# A nanobody against the ENTH domain of yeast Epsin-1

How does a protein cover an oily patch that has charges all around it? That was the problem posed by this site on the ENTH domain of Epsin-1 from Saccharomyces cerevisiae, where helices display aromatic rings beside acids and amides. Burying the rings is generally favorable, but any polar neighbor stripped of water needs a new partner.

The target sequence: NLVKGYSSTQVLVRNATSNDNHQVSKDSLIELAEKSYDSADFFEIMDMLDKRLNDKGKYWRHIAKALTVIDYLIRFGSENCVLWCRENLYIIKTLKEFRHEDDEGIDQGQIVRVKAKELTALLSDDERLNEER

The starting nanobody: QLQLVESGGGLVQPGGSLRLSCEASGFTFPLGIMYWYRQAPGKQRELVAFIFSLGSAGYADSVKGRFTISRDNAKNTVYLQMNSLRPEDTAIYYCVTRSHRIPGGDRYWGKGTPVTVSS

In silico complex, binder last:
């Protein structure tokens, strides 16, 4: 747990990718995209998202929301977000095989796999990504 | 075996300059994002600068305008030019990379090179 000493940017990412049932808020996405243009904020954003992507199966909401934030950032944030994702594409690719079933037997890992597949496809297609930006 | 070896640290007076180098060896693929971190005694490690494989770079606010990160991909070496050094820059400086062949978000750290800024 890294609660002690979190910066405001780190708190923003943690709150946007929380383990509750709320969707990632549009206001959080906009603020993160704006902050991504500052080098120090960019690093803190991606470092925290990296940690969320590597969470264990029961924290599938952390992972799913992190993928949602990343999808927004590569479209509306700093180009550094695209560069980071391409240099770390292996992380996103491994999530295409993510598995988690909850206590009721529901496949909660499917949302992660779908998002990972869509992101991998977008990041691998220079023409499409340029058009989306 | 994968190694990151930092060099160039030492004792320097306030206002002075140092150039750190980090040579990577044992990698069979191009290095990705390279980082410089530092850790002062009793404090947590903090980011100093990063550089993408194609040269785009970023800096912590505390070092912007004074430090410059650069890389020579042909030599698998990353550099940190530190100008206008202050006593608060005193720390052990670490070169860090993320290996695509090490799963789980693992980062590989060098041994560190000490920098002391003191009169």
């Amino acid at each position: 747990n890294l609660v002690k000493g979190y910066s405001s940017t780190q708190v923003l990412v943690r709150n946007a990718t929380s383990n509750d049932n709320h969707q990632v808020s549009k206001d959080s996405l906009i603020e993160l995209a704006e902050k991504s243009y500052d080098s120090a904020d960019f690093f803190e954003i991606m470092d925290m998202l990296d940690k969320r992507l590597n969470d264990k199966g029961k924290y599938w909401r952390h992972i799913a929301k992190a993928l949602t934030v990343i999808d927004y950032l590569i479209r509306f944030g700093s180009e550094n977000c695209v560069l980071w994702c391409r240099e770390n594409l292996y992380i996103i690719k491994t999530l295409k095989e993510f598995r988690h079933e909850d206590d009721e037997g529901i496949d909660q890992g499917q949302i992660v796999r779908v998002k990972a597949k869509e992101l991998t496809a977008l990041l691998s297609d220079d023409e499409r990504l340029n058009e989306e930006r | 075996q994968l190694q990151l070896v930092e060099s160039g640290g030492g004792l320097v007076q306030p206002g002075g300059s140092l150039r750190l180098s980090c040579e990577a060896s044992g990698f069979t693929f191009p290095l990705g994002i390279m980082y410089w971190y530092r850790q002062a005694p009793g404090k947590q490690r903090e980011l100093v600068a990063f550089i993408f494989s194609l040269g785009s770079a970023g800096y912590a606010d505390s070092v912007k305008g004074r430090f410059t990160i650069s890389r020579d991909n042909a030599k698998n070496t990353v550099y940190l030019q530190m100008n206008s050094l202050r006593p608060e820059d005193t720390a052990i400086y670490y070169c860090v990379t993320r290996s695509h062949r090490i799963p789980g978000g693992d980062r590989y750290w060098g041994k560190g090179t000490p920098v002391t800024v003191s009169s």

All structures and outcomes here were predicted by a model, and none was measured in an experiment. Numbering runs sequentially along each chain rather than following an antibody scheme. The starting nanobody served as the first lead.

## The CDR2 and CDR3 edges

The first design made the replacement S56I in CDR2, where serine grazed the target's Asn80 and Leu83. Predicted affinity hardly moved, and the lead stayed. Isoleucine rested against target Leu83, but binder Ile33 lost its backbone hydrogen bond to target Glu87, perhaps an even trade.

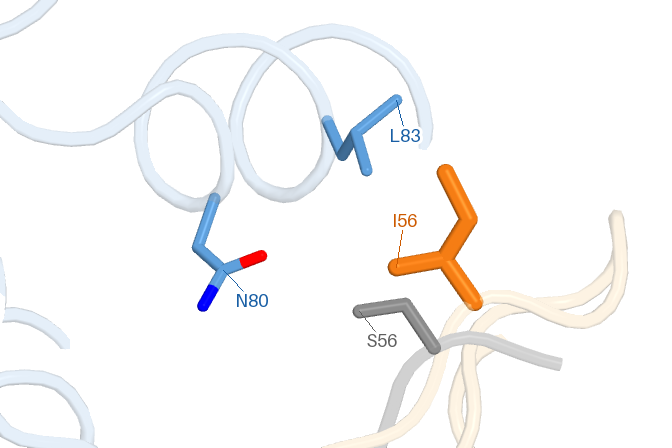
S56I beside Asn80 and Leu83, with the old side chain gray, the new one orange and target residues blue. Each close-up shows one of several predicted models, with close polar atoms joined by dashes; the text follows the consensus of the predictions, so the two can differ.

R98V replaced a CDR3 arginine that formed a salt bridge with target Asp50 and lay against Ile91. The predicted effect was positive, and this became the current lead. Valine made no lasting contact, while binder His100 gained a hydrogen bond to target Asn88, so the benefit may have come from the loop resettling.

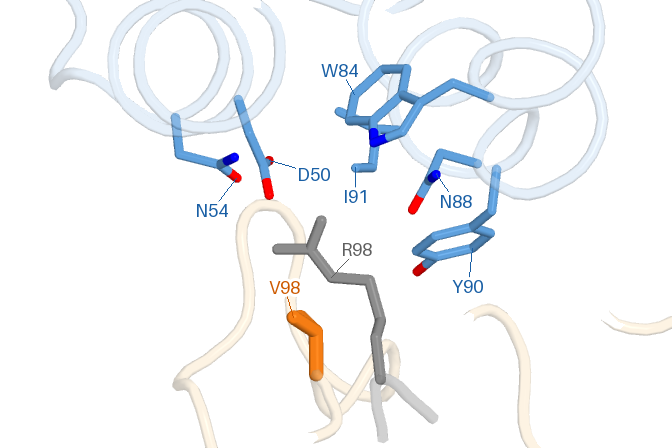
R98V near target Asp50, Asn88 and Ile91.

The next design combined S56I, G58F, V98R and H100P. Ser56 had brushed target Asn80 and Leu83, Gly58 had skimmed target Ser39, Val98 had no steady partner, and His100 had hydrogen-bonded to target Asn88. Predicted affinity rose sharply, and all four were carried forward.

The nanobody shifted its pose. Phe58 nestled against target Ser39, Phe42, Phe43 and Asn80, and binder Tyr35 left target Phe43 to hydrogen-bond with Asn88. Arg98 met target Ile91, while Ile56 and Pro100 made only glancing contacts. Burial of aromatic surface plausibly helped, but no single replacement could be credited.

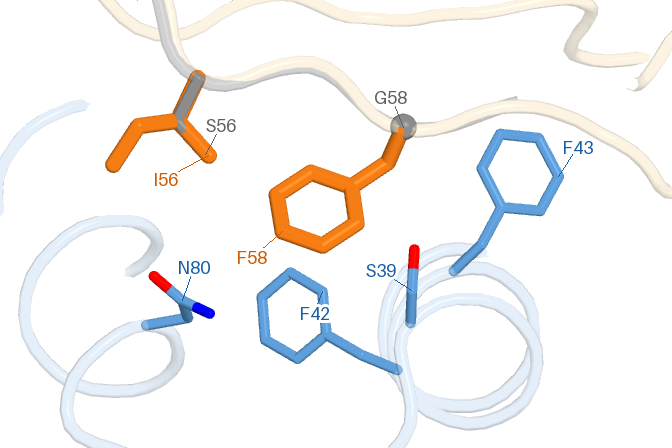
G58F and S56I near target Ser39, Phe42, Phe43 and Asn80, with the old binder laid onto the new pose.

Y35H, R98N, G105E and R107Y came together. The old residues had, respectively, hydrogen-bonded to the target's Asn88, leaned on Ile91, grazed Thr94 and paired with Asp50. By the model, this design was far less likely to bind, and it was dropped. No reliable pose emerged. Removing two positive charges and adding an acid may have suited this acidic surface poorly.

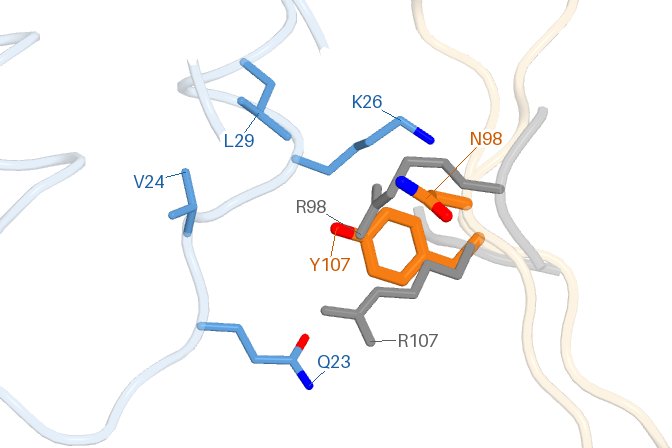
R107Y and R98N with target Gln23, Val24, Lys26 and Leu29, the old binder laid onto the new pose.

## The aromatic patch and its acidic neighbors

F58L replaced the ring lying against target Ser39, Phe42, Phe43 and Asn80. Predicted affinity fell steeply, so phenylalanine stayed. Leucine kept those contacts except Asn80, which suggested that being hydrophobic and within reach was not sufficient here.

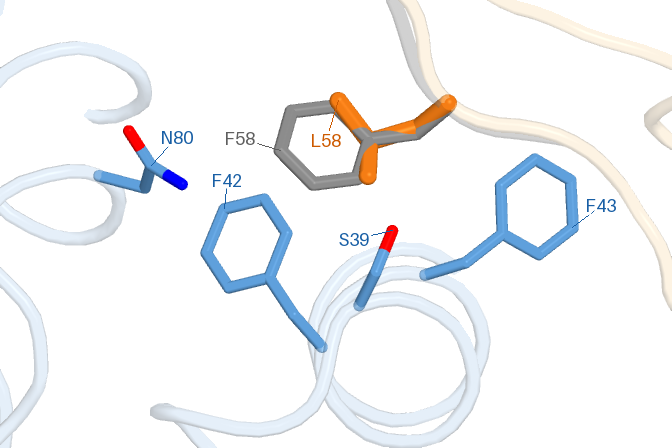
F58L against target Ser39, Phe42, Phe43 and Asn80.

S53T and R107K altered a CDR2 serine that hydrogen-bonded to target Glu87 through backbone and side chain, and a CDR3 arginine paired with target Asp50. The pair was predicted to be helpful and entered the current lead. Threonine preserved the hydroxyl, lysine preserved the charge, and the unchanged contacts left the gain unexplained.

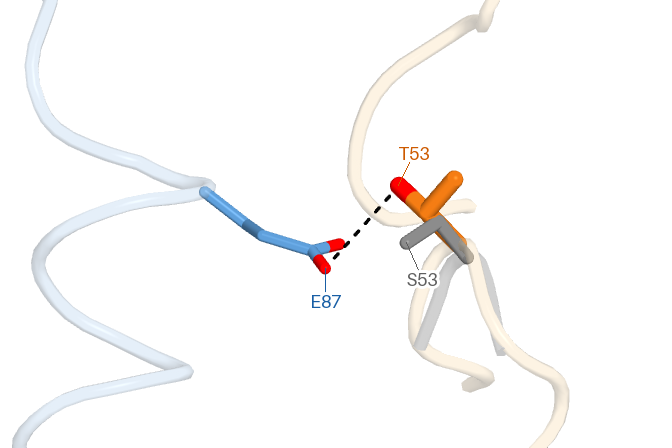
S53T beside target Glu87.

G105Y put a ring where a CDR3 glycine had lightly touched target Tyr90, Ile91 and Thr94. The predicted effect was strongly negative, and glycine remained. Tyrosine settled on target Tyr90 and Thr94, but binder Ile33 lost target Glu87 and binder Phe52 lost target Phe42. The bulk may have levered the central contacts apart.

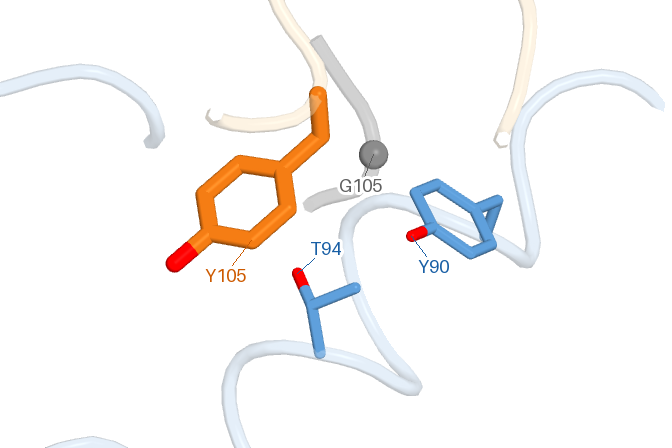
G105Y beside target Tyr90 and Thr94.

F58G and P100H restored two starting residues, replacing the ring on the target's Phe42 and Phe43 and the proline now resting on its Tyr90. This was predicted to be very harmful and was not kept. Histidine still met target Tyr90, but glycine only skimmed the patch, and binder Ile33 lost its backbone bond to target Glu87. Either replacement could have been responsible.

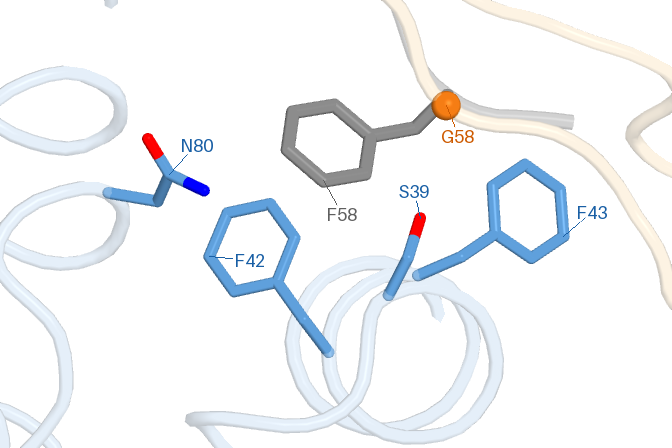
F58G near target Ser39, Phe42, Phe43 and Asn80.

Another design joined T53R, F58M, Y59F and P100N. On the target, Thr53 had held Glu87, Phe58 had covered the aromatic patch, Tyr59 had grazed Phe43, and Pro100 had met Tyr90. Predicted affinity fell, leaving the lead unchanged. Arg53 kept only the backbone bond and Met58 missed target Asn80, while Phe59 changed little and Asn100 added a backbone bond to target Tyr90. The lost hydroxyl at binder position 53 was one possible cost among several.

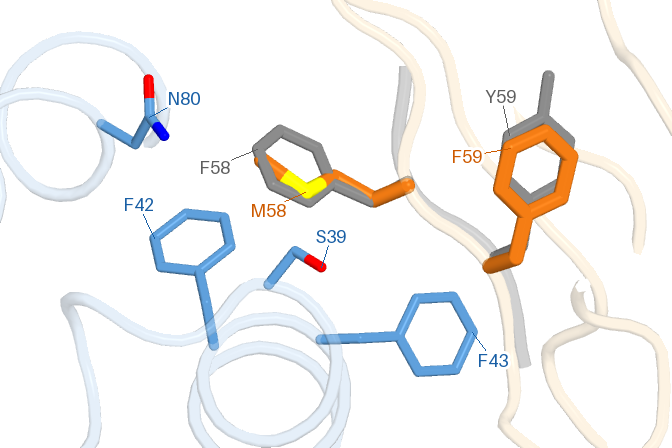
F58M and Y59F near target Ser39, Phe42, Phe43 and Asn80.

## Along the CDR3 loop

R101E reversed the charge of a binder residue with no persistent target contact. The design was slightly more likely to bind, by the model, and became the current lead. Glutamate found no partner either, so the contacts offered no explanation.

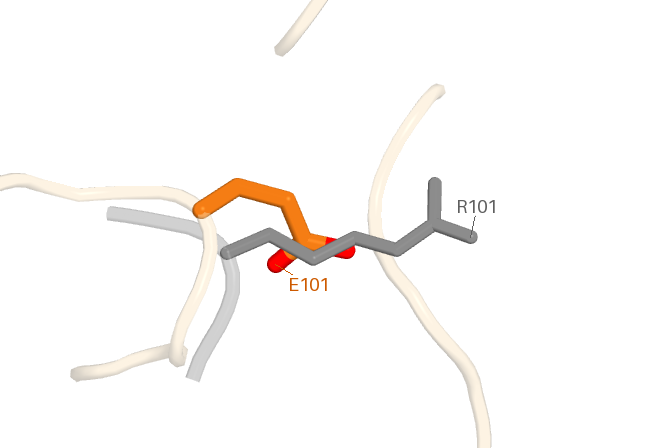
R101E, with no target residue close enough to draw.

T53S and G105N changed the threonine bonded to target Glu87 and the glycine near target Tyr90, Ile91 and Thr94. They were predicted to be harmless but brought no advantage, and neither was retained. Serine maintained the hydrogen bonds, and asparagine lay against target Ile91 and Thr94. Either small hydroxyl residue seemed able to serve the acid.

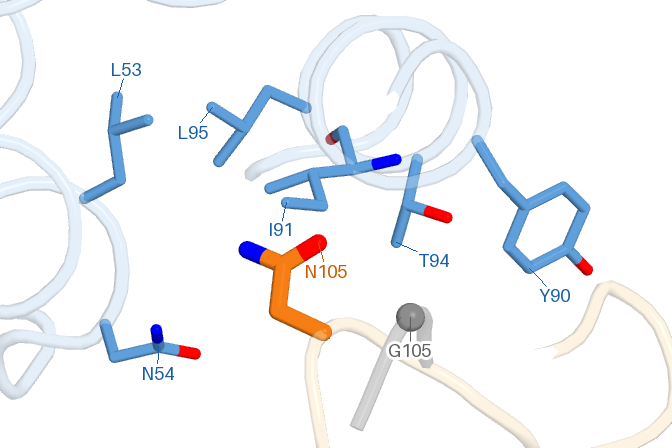
G105N near target Tyr90, Ile91 and Thr94.

P100W exchanged the proline on target Tyr90 for a large aromatic residue. Predicted affinity fell slightly, and proline stayed. Tryptophan touched the same tyrosine, and although contacts appeared elsewhere, they may not have repaid the loss of proline's backbone rigidity.

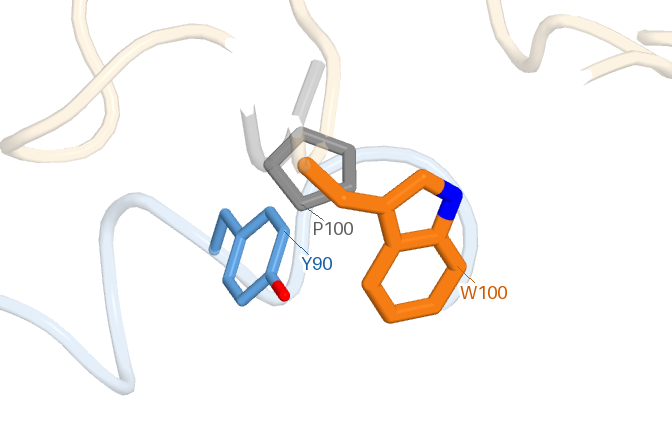
P100W against target Tyr90.

## CDR1, CDR2 and the center of the site

I33Y replaced the CDR1 isoleucine that sat against target Trp84 and Glu87 and bonded to the latter through its backbone. The model made this design much less likely to bind, and it was set aside. Tyrosine kept those contacts, added a hydrogen bond to target Trp84 and reached Asn88. The contacts alone did not explain the loss, though a larger, more polar side chain may have been costly to bury.

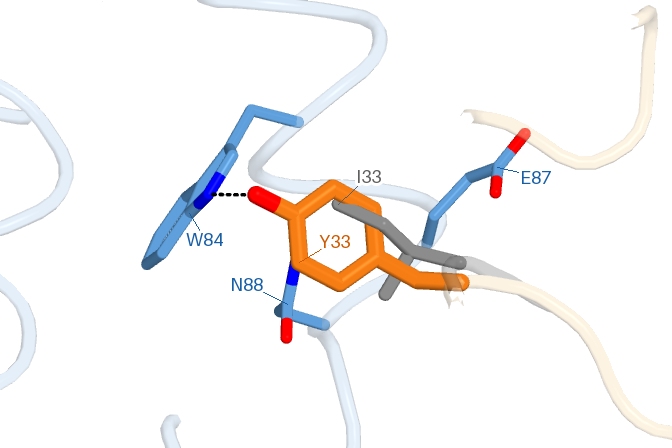
I33Y among target Trp84, Glu87 and Asn88.

F58A trimmed away the ring covering target Ser39, Phe42, Phe43 and Asn80. The predicted effect was about neutral, and the lead kept phenylalanine. Alanine touched only target Phe42, while the binder's framework picked up target Asn1 and Leu2. Those contacts may have compensated, but with leucine having fared so much worse, no simple size rule described this position.

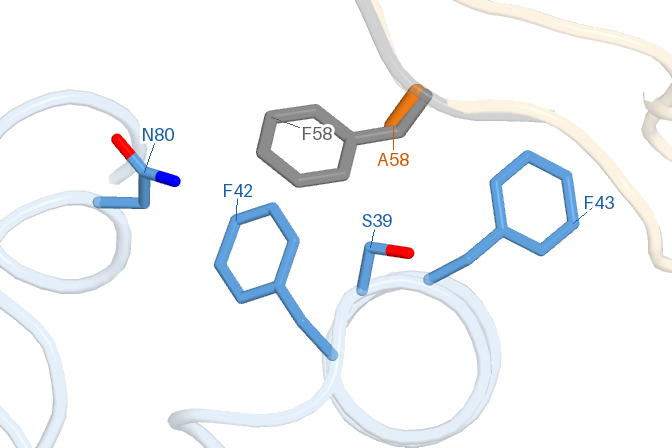
F58A near target Ser39, Phe42, Phe43 and Asn80.

L31P and A57G changed CDR1 and CDR2 residues that lacked steady target partners. Predicted affinity held level, and neither was adopted. The new residues also stayed clear of the target, which probably explained the tolerance.

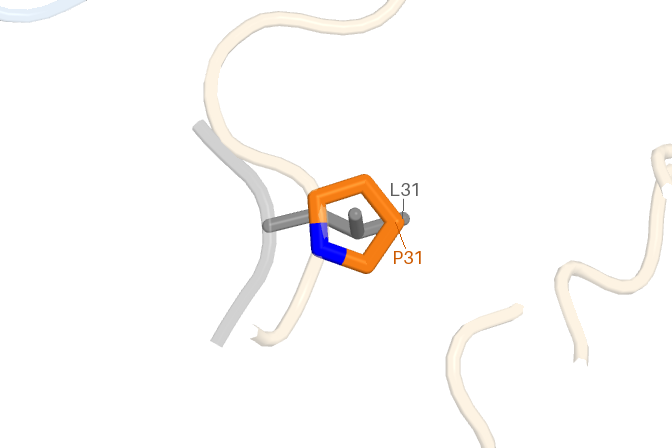
L31P, with no target residue near enough to show.

F52W enlarged the CDR2 ring lodged among target Phe42, Leu83, Trp84 and Glu87. The replacement was predicted to be severely harmful and was discarded. Tryptophan retained target Leu83 and Glu87 but lost both aromatic partners, suggesting that it could not sit where the smaller ring had.

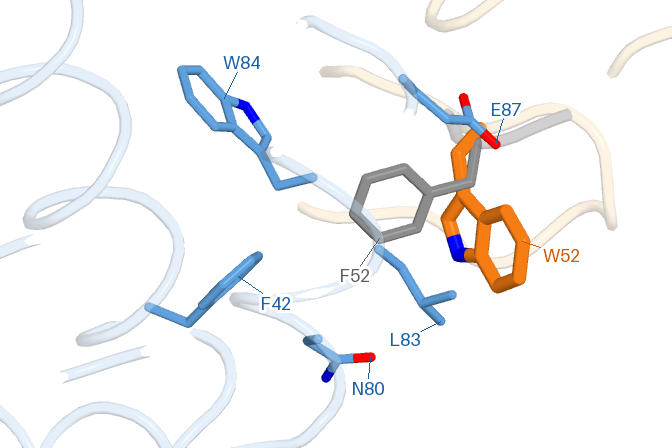
F52W among target Phe42, Leu83, Trp84 and Glu87.

I33D, T53Y, R98Y and G105H were made together. On the target, Ile33 and Thr53 had held Glu87, Arg98 had engaged Asp50, Asn88 and Ile91, and Gly105 had skirted Tyr90, Ile91 and Thr94. Predicted affinity fell a long way, and the lead stood. The model could not place the binder with confidence. An added acid near target Glu87 and a lost salt bridge were plausible causes, though neither was isolated.

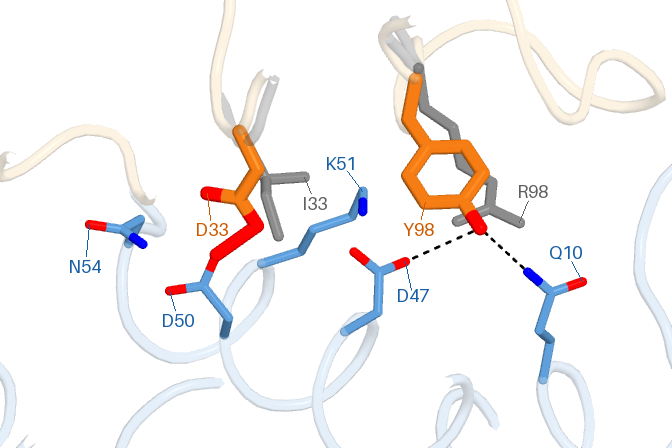
R98Y and I33D with target Asp47, Asp50, Lys51 and Asn54, the old binder laid onto the new pose.

## The interface as a whole

The best design was the lead established by R101E, which also carried S53T, S56I, G58F, H100P and R107K. Its interface was confidently modelled, and its predicted affinity stood far above that of the start.

Its sequence: QLQLVESGGGLVQPGGSLRLSCEASGFTFPLGIMYWYRQAPGKQRELVAFIFTLGIAFYADSVKGRFTISRDNAKNTVYLQMNSLRPEDTAIYYCVTRSPEIPGGDKYWGKGTPVTVSS

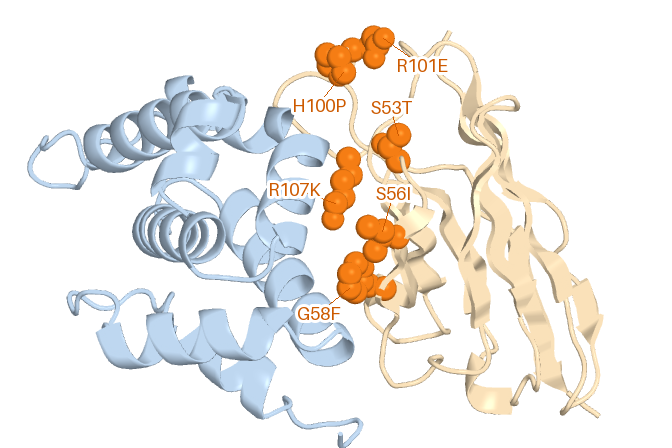
The final complex, with the target pale blue, the binder pale orange and side chains that differ from the start as orange spheres.

What did this target want? The predictions favored a fitted hydrophobic center, with binder Ile33, Leu47, Phe50, Phe52 and Phe58 covering target Phe42, Phe43 and Trp84. Binder position 58 tolerated alanine but not leucine. Around that center, they favored a small hydroxyl residue at binder position 53 for target Glu87, binder Tyr35 for target Asn88, and binder Pro100 against target Tyr90. Positive side chains at binder positions 98 and 107 met target Asp50 in the best design, although valine at 98 had been preferred in the earlier pose.

The predictions argued against tyrosine at binder positions 33 and 105, tryptophan at 52, and replacing several polar partners at once. They favored side chains that fitted the existing interface over bulk that merely touched more of it.